The target was a bacterial ferredoxin.

Target sequence: MDNDPFQSLVKKLKIKPGVKHIFLCADQRRAKCCSYEDGMKSWDYLKNRTAELVREEKINVLRTKANCLRFCFKGPIIVIYPDAVWYHSCTPVVIEKILERHIKQGKVVKEYEINLRFLGKK

Starting nanobody (VHH), numbered sequentially along the chain: EVQLVESGGGLVQPGGSLRLSCAASGSTSDIINMAWYRQAPGKGRELVAGIYFYGNKFYADSVKGRFTISRDNAKNTLYLQMNSLRPEDTAVYYCAFRAFIPDGDGVKNYWGQGTLVTVSS

Here is the predicted structure of the unmutated complex.
């Protein structure tokens, strides 16, 4: 177990059930949800800020740059799993609000939440 | 712009107390986070305590139960009450504010010049 490379990476990244994972659309070949520049500014902010939270405050959170989340309106777009909450207009300012309220306090930032309406309800 | 001036440092005996203040001036309406960092001789700068956007607070394990961070919105001032001081708390203490950039995108970090705290017999 202790010499297993997979378990070493799991320990290093602190992967466990329930850890929050932030996916941000950025670095897309076509700028559909937002400009390339805006997406990369938001990604750079998210990357640096989550690294600070892990290092300085010991808060376990993962992040991934997704080229496209297929939600091509009012970007940058973030989705957070396992919560399955989607956010629009994720500028660095909005990302900071999400980190402080959603990641640290478990509370959705309602102002920027994408309201999902599911087809098939009676 | 935000300008930060720390005060309240000095020499204190082990077990003593000090209260650090950080006065903020300038365009302070866009401040997101406020924090105290410290840097001991020969060591890197470390986060001591913070007050964040929604009022949530953080304390480093080494200071929990001894230090209290607070703010006075009317005076636009950040405080660090340091009790039960130890020689290991000897450092230059810096306040840091993170603020939104009004005409741009993103955020900017502002640092004070620091105030020295020495805990020695």
């Amino acid at each position: 177990m202790d010499n297993d490379p997979f378990q070493s990476l799991v320990k290093k990244l602190k992967i466990k059930p329930g850890v929050k994972h932030i996916f941000l659309c950025a670095d897309q070949r076509r700028a559909k949800c937002c400009s390339y520049e805006d997406g990369m500014k938001s990604w750079d902010y998210l990357k640096n800020r989550t690294a600070e939270l892990v290092r300085e405050e010991k808060i376990n959170v993962l992040r991934t740059k997704a080229n496209c989340l297929r939600f091509c309106f009012k970007g940058p777009i973030i989705v957070i799993y396992p919560d399955a909450v989607w956010y629009h207009s994720c500028t660095p300012v909005v990302i900071e609000k999400i980190l402080e309220r959603h990641i640290k306090q478990g509370k959705v930032v309602k102002e920027y939440e994408i309201n999902l309406r599911f087809l098939g309800k009676k | 712009e935000v300008q930060l001036v720390e005060s309240g440092g000095g020499l204190v005996q082990p077990g003593g107390s000090l209260r650090l203040s950080c006065a903020a001036s300038g365009s302070t309406s866009d401040i997101i986070n406020m924090a105290w960092y410290r840097q001991a001789p020969g060591k890197g700068r470390e986060l001591v305590a913070g007050i964040y956007f929604y009022g949530n607070k953080f304390y480093a394990d080494s200071v929990k139960g001894r230090f209290t961070i607070s703010r006075d919105n009317a005076k636009n001032t950040l405080y660090l009450q340091m009790n039960s001081l130890r020689p290991e708390d000897t450092a230059v203490y810096y306040c840091a504010f993170r603020a939104f950039i009004p005409d741009g995108d993103g955020v900017k970090n502002y640092w004070g010049q620091g105030t020295l705290v020495t805990v020695s017999s």

All structures and changes in binding were computed by a model, not measured.

Design 1 introduced Y52Q and F58H in the nanobody's CDR2 and F100E in its CDR3. The starting binder, the first baseline, could not be placed reliably on the target, so the old residues had no assignable contacts. Predicted affinity decreased. The variant's placement was also uncertain, leaving the loss unexplained.

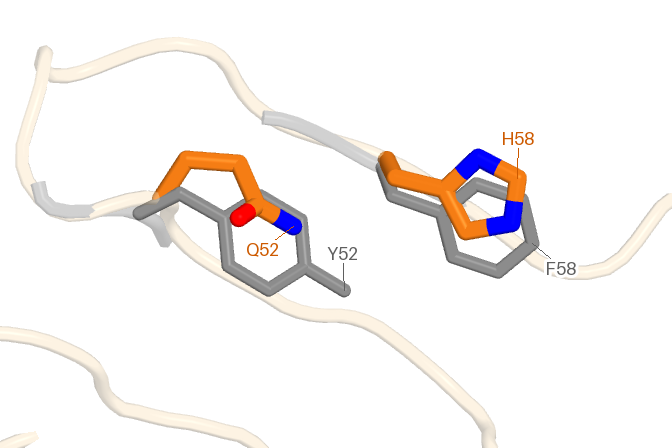
Y52Q and F58H, with the old binder laid onto the new pose (old side chains gray, new ones orange; target residues, blue in close-ups, are too distant to draw here). Here and below, any dashes link polar atoms that lie close in one sampled model; the text goes by what most predictions agree on, which may be fewer bonds.

Design 2 combined N33R in CDR1 with F53L in CDR2, again at positions without assignable contacts. Predicted affinity increased greatly, and this became the baseline. A defined interface emerged, with R33 forming a salt bridge to target E56 and L53 lying against target K97. Charge pairing and nonpolar contact with the lysine's hydrocarbon stem may have jointly anchored the binder.

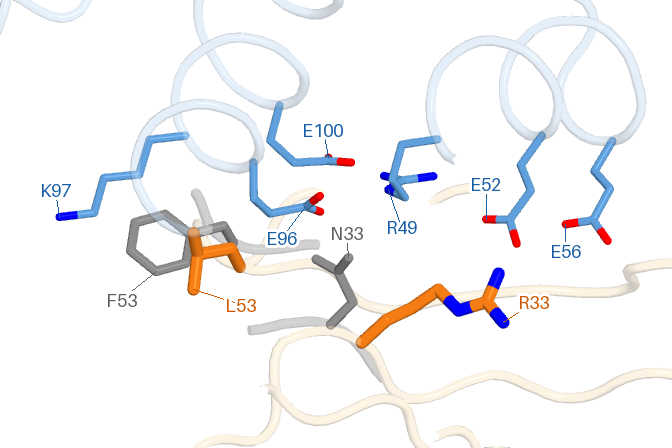
N33R and F53L with target R49, E52, E56, E96, K97 and E100.

Design 3 carried I31V, F58K and G104T. Binder I31 had no consistent partner, F58 rested on target E57, and G104 grazed target K41 and P92. The set was predicted to be deleterious. No reliable binding mode remained, so the cause could not be traced.

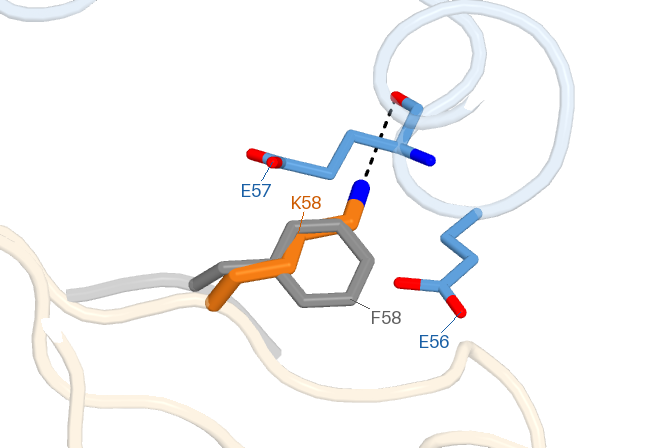
F58K with target E56 and E57.

Design 4 made I32L, Y52E and F100Y. Binder I32 had touched target E96, Y52 had hydrogen-bonded to target E57 and contacted E100, and F100 had covered target Y45, P92, V93 and E96. The mutations were predicted to be beneficial and were carried forward. L32 now met target Y45 and V93, Y100 lay over target T91, P92 and V93, and binder E52 formed salt bridges with target R49 and K104. Binder L53 and Y54 also gained backbone hydrogen bonds to target E100. These gains probably outweighed placing a carboxylate near target E57, E96 and E100.

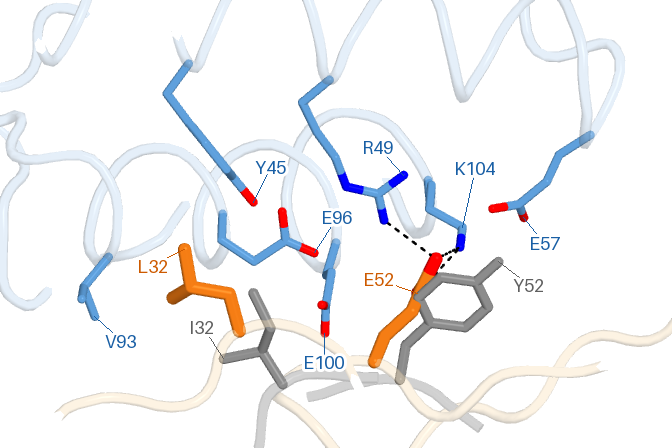
Y52E and I32L with target Y45, R49, E57, V93, E96, E100 and K104.

In design 5, L32F and Y54L replaced a leucine touching target Y45 and V93 and a tyrosine lying along target K97, E100 and R101. A decrease in predicted affinity followed. L54 kept the tyrosine's contacts, but F32 exchanged target V93 for E96, and binder R33 lost its salt bridges to target E52 and E56. The bulkier ring may have displaced CDR1.

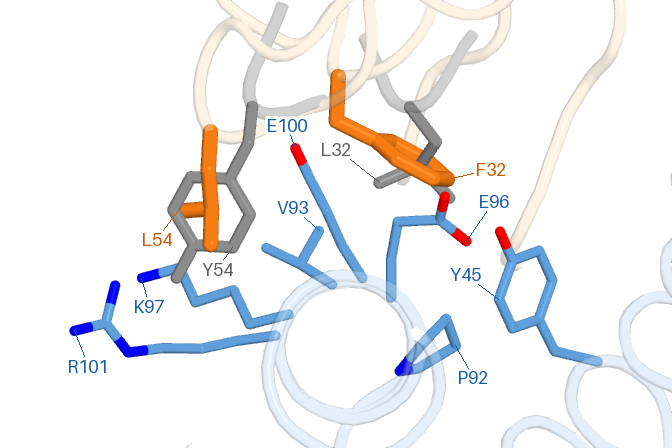
L32F and Y54L with target Y45, V93, E96, K97, E100 and R101.

Design 6 comprised L53I, Y54M and R98L. Binder L53 and Y54 had packed along the target helix spanning E96 to R101, while R98 paired with target E52. The combination was predicted to be strongly deleterious, and the binder could no longer be positioned with confidence. Removing the salt bridge or adding β-branching at position 53 could have been responsible.

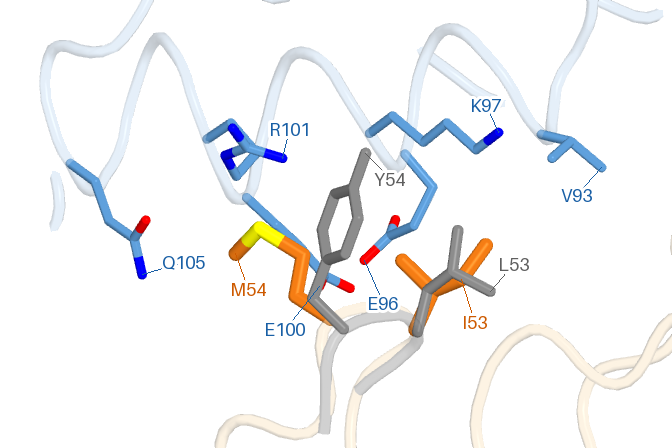
L53I and Y54M, laid onto the earlier design's pose, with target E96, K97, E100 and R101.

Design 7 applied R33S and Y100V to the arginine bridging target E52 and E56 and the tyrosine covering target T91, P92 and V93. Predicted affinity decreased sharply. No dependable complex was obtained, plausibly because serine lacks arginine's charge and reach, and valine offers less surface than an aromatic ring.

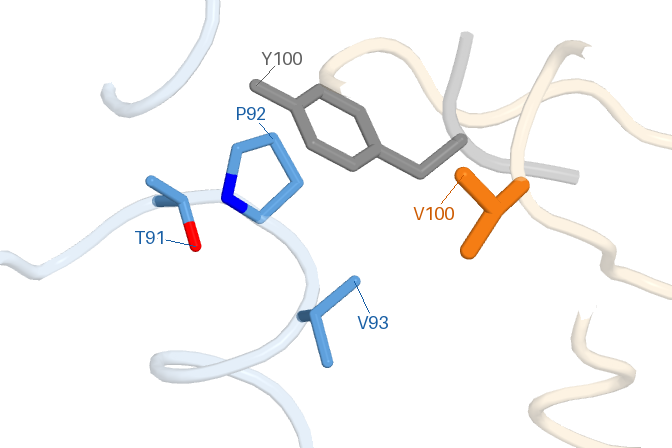
Y100V with target T91, P92 and V93.

Design 8 introduced N56T, F58Y and G104L. Binder N56 had brushed target E100 and Q105, F58 had skimmed target E56 and E57, and G104 had a backbone hydrogen bond to target K41. The result was a large decrease in predicted affinity. T56 gained hydrogen bonds to target E100 and Q105, and Y58 to the backbone of target E56. These apparently could not compensate for L104 releasing target K41 and CDR1 losing contacts with target V93 and E52.

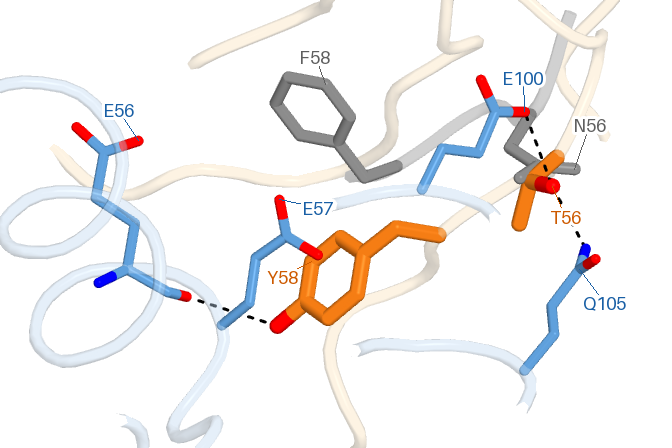
N56T and F58Y with target E56, E57, E100 and Q105.

Design 9 paired Y54L, at the residue lying along target K97, E100 and R101, with N56S, at one loosely touching target E100 and Q105. Predicted affinity increased, giving a new baseline. L54 preserved the packing and backbone hydrogen bond, while S56 only grazed target E100 and K104, so the contacts did not explain the gain. The result did point to L32F as the likelier liability in design 5.

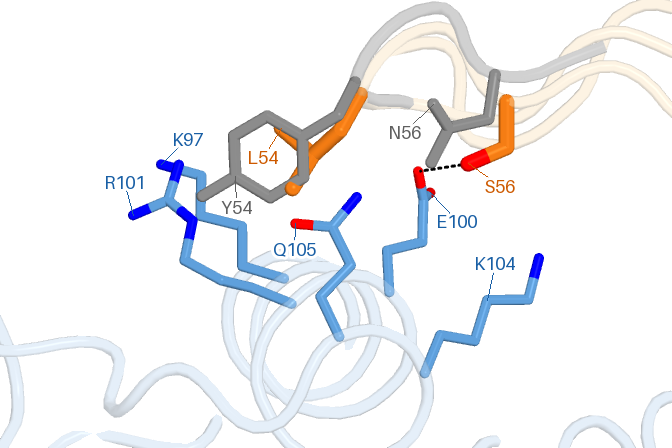
Y54L and N56S with target K97, E100, R101, K104 and Q105.

Design 10 made L54M and F58P. The leucine had contacted target K97, E100 and R101, whereas the phenylalanine scarcely reached target E56. This pair was predicted to be beneficial and joined the baseline. M54 retained the same partners, and P58 settled against target E57. Flexible methionine may have fitted the long target side chains better, or compact proline may have allowed a closer approach.

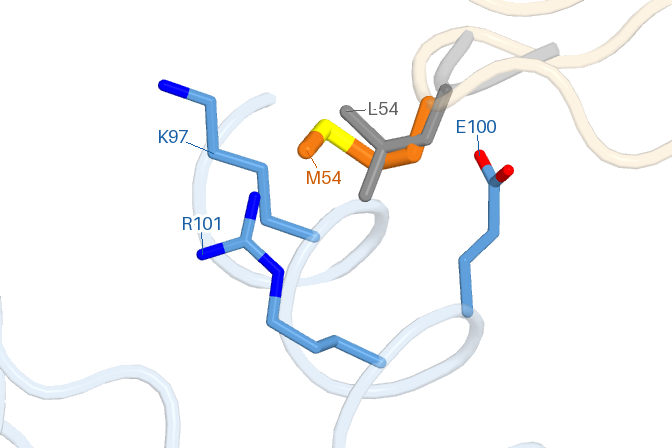
L54M with target K97, E100 and R101.

In design 11, G104E and N109Y altered a glycine with a backbone hydrogen bond to target K41 and an asparagine with no lasting contact. Predicted affinity decreased. E104 kept that bond without adding a salt bridge, Y109 found no partner, and binder S56 gained a hydrogen bond to target K104. Nothing here accounted for the loss, although the loop might favor glycine's conformational freedom.

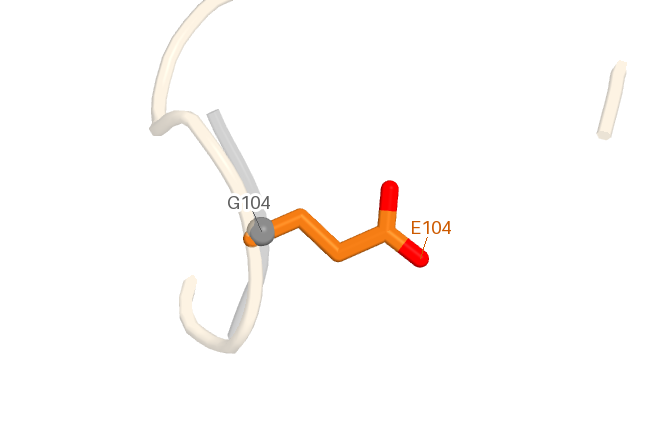
G104E, with no target residue near enough to draw.

Design 12 combined M54L, D105N and G106T. Binder M54 had rested on target K97, E100 and R101, and D105 and G106 had lightly touched target K41. A strongly deleterious effect was predicted. L54 kept methionine's partners, and N105 and binder Y37 gained hydrogen bonds to target D38 and E56, respectively, but binder D30 left target V93. The binder may have shifted unfavorably despite the added bonds.

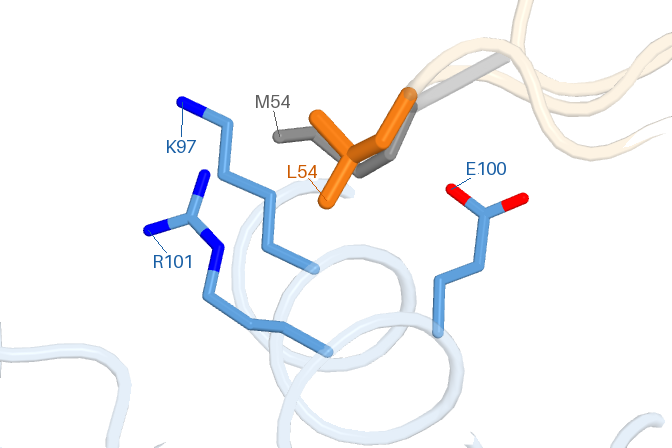
M54L with target K97, E100 and R101.

Design 13 carried D30N, M54F and G104P, at residues that had respectively touched target V93, packed along target K97, E100 and R101, and hydrogen-bonded to target K41. Predicted affinity decreased substantially. N30 disengaged, F54 traded target R101 for E96, and P104 lost the backbone bond. Binder R33 also parted from target E52. With all three loops disturbed, the damage was probably shared.

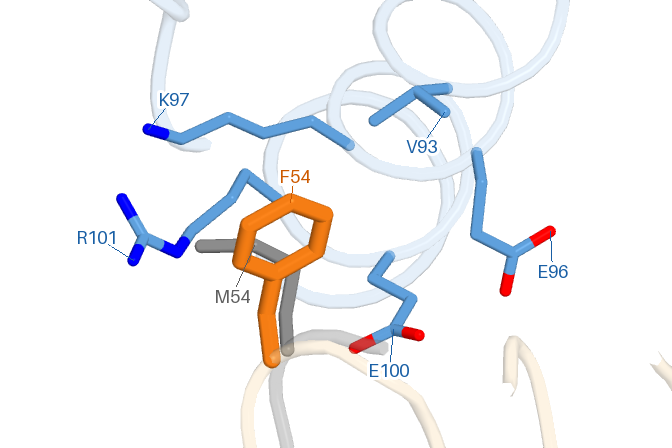
M54F with target V93, E96, K97, E100 and R101.

Design 14 joined I31V, at a position without a stable partner, to the reversion E52Y, at the binder glutamate bridging target R49 and K104. Together they were predicted to be highly deleterious. V31 stayed unengaged, while Y52 lay against target R49 and hydrogen-bonded to target E52. Both of the glutamate's salt bridges vanished, as did that between binder R33 and target E56, suggesting that negative charge suited this position.

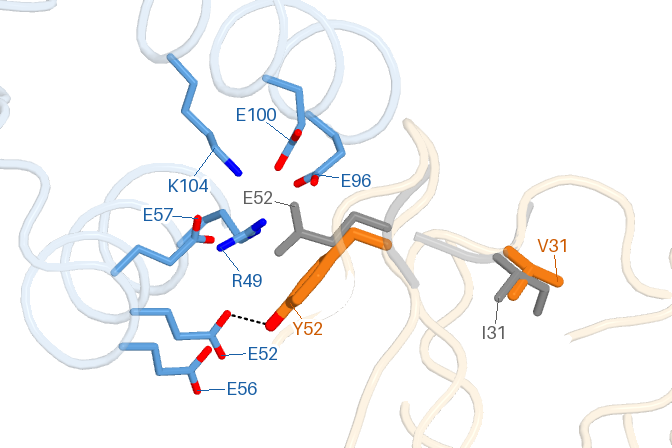
I31V and E52Y with target R49, E52, E56, E57, E96, E100 and K104.

Design 15 made only M54L and G106T, changing the methionine on target K97, E100 and R101 and the glycine beside target K41. Predicted affinity decreased. Both new residues kept their predecessors' contacts, but binder D30 lost target V93 and binder S56 lost a hydrogen bond to target E100. The loss was milder than in design 12, implying that D105N had added harm there.

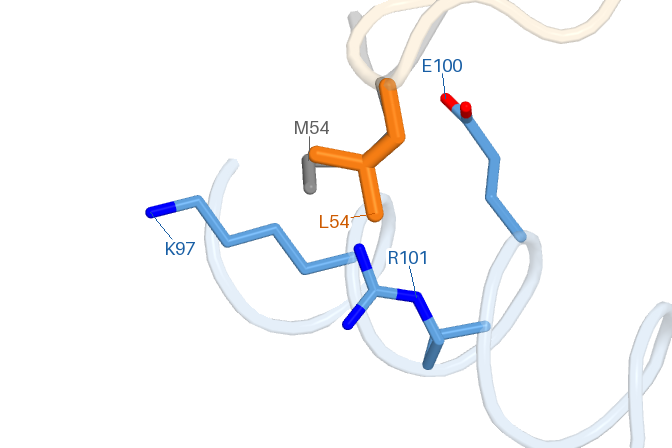
M54L alongside target K97, E100 and R101.

Design 16 introduced L32F and G104N, where leucine had packed against target Y45 and V93 and glycine had hydrogen-bonded to target K41. Predicted affinity decreased markedly. These contacts survived and F32 also reached target E96, yet binder R33 lost both salt bridges. The same loss in design 5 suggested that a ring at position 32 dislodged the neighboring arginine.

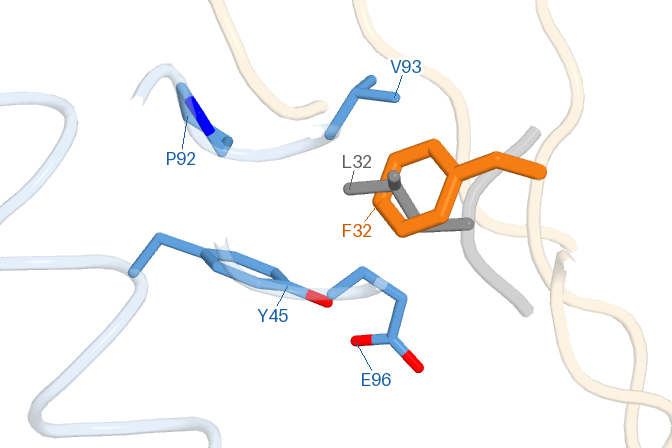
L32F with target Y45, P92, V93 and E96.

Design 17 comprised L32Q and S56D. Binder L32 had sat on target Y45 and V93, and S56 had hydrogen-bonded to target E100. The mutations were predicted to be severely deleterious, and no trustworthy placement remained. A polar amide on a hydrophobic patch and a carboxylate beside a glutamate were both plausible causes.

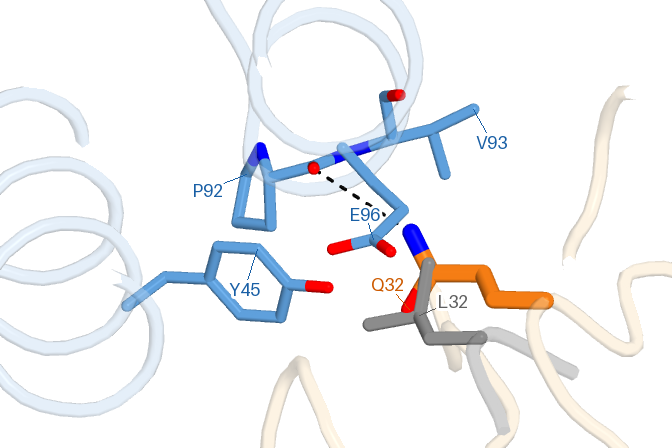
L32Q with target Y45, P92, V93 and E96.

Design 10 was the best overall, with predicted affinity far above that of the starting nanobody. It carried I32L, N33R, Y52E, F53L, Y54M, N56S, F58P and F100Y.

Final sequence: EVQLVESGGGLVQPGGSLRLSCAASGSTSDILRMAWYRQAPGKGRELVAGIELMGSKPYADSVKGRFTISRDNAKNTLYLQMNSLRPEDTAVYYCAFRAYIPDGDGVKNYWGQGTLVTVSS

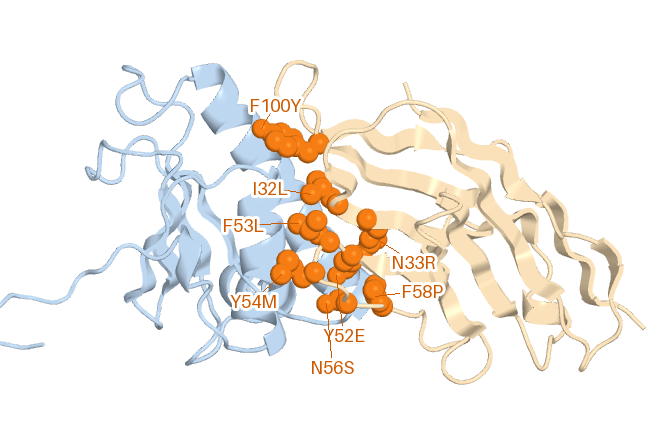
The final complex, with the target pale blue, the binder pale orange and side chains differing from the start as orange spheres.

Because mutations were made in groups, preferences at single positions remained inferences. The predictions favored covering the target's hydrophobic Y45, P92 and V93 patch with leucine at binder position 32 and an aromatic residue at 100, supported by binder D30 and V107. They also favored complementary charges: binder R33 facing target E52 and E56, binder R98 facing target E52, and binder E52 between target R49 and K104. Along the target helix from E96 to R101, they preferred nonaromatic hydrophobic side chains at binder positions 53 and 54, with backbone hydrogen bonds to target E100. Serine at 56, proline at 58 and glycine at 104, next to target K41, completed the preferred binder surface.

The predictions argued against an aromatic or polar residue at binder position 32, removing the charges at 33, 52 or 98, an acid at 56, and altering the glycine-rich stretch from 104 to 106. Extra hydrogen bonds did not raise predicted affinity when CDR1 packing or salt bridges were lost alongside them.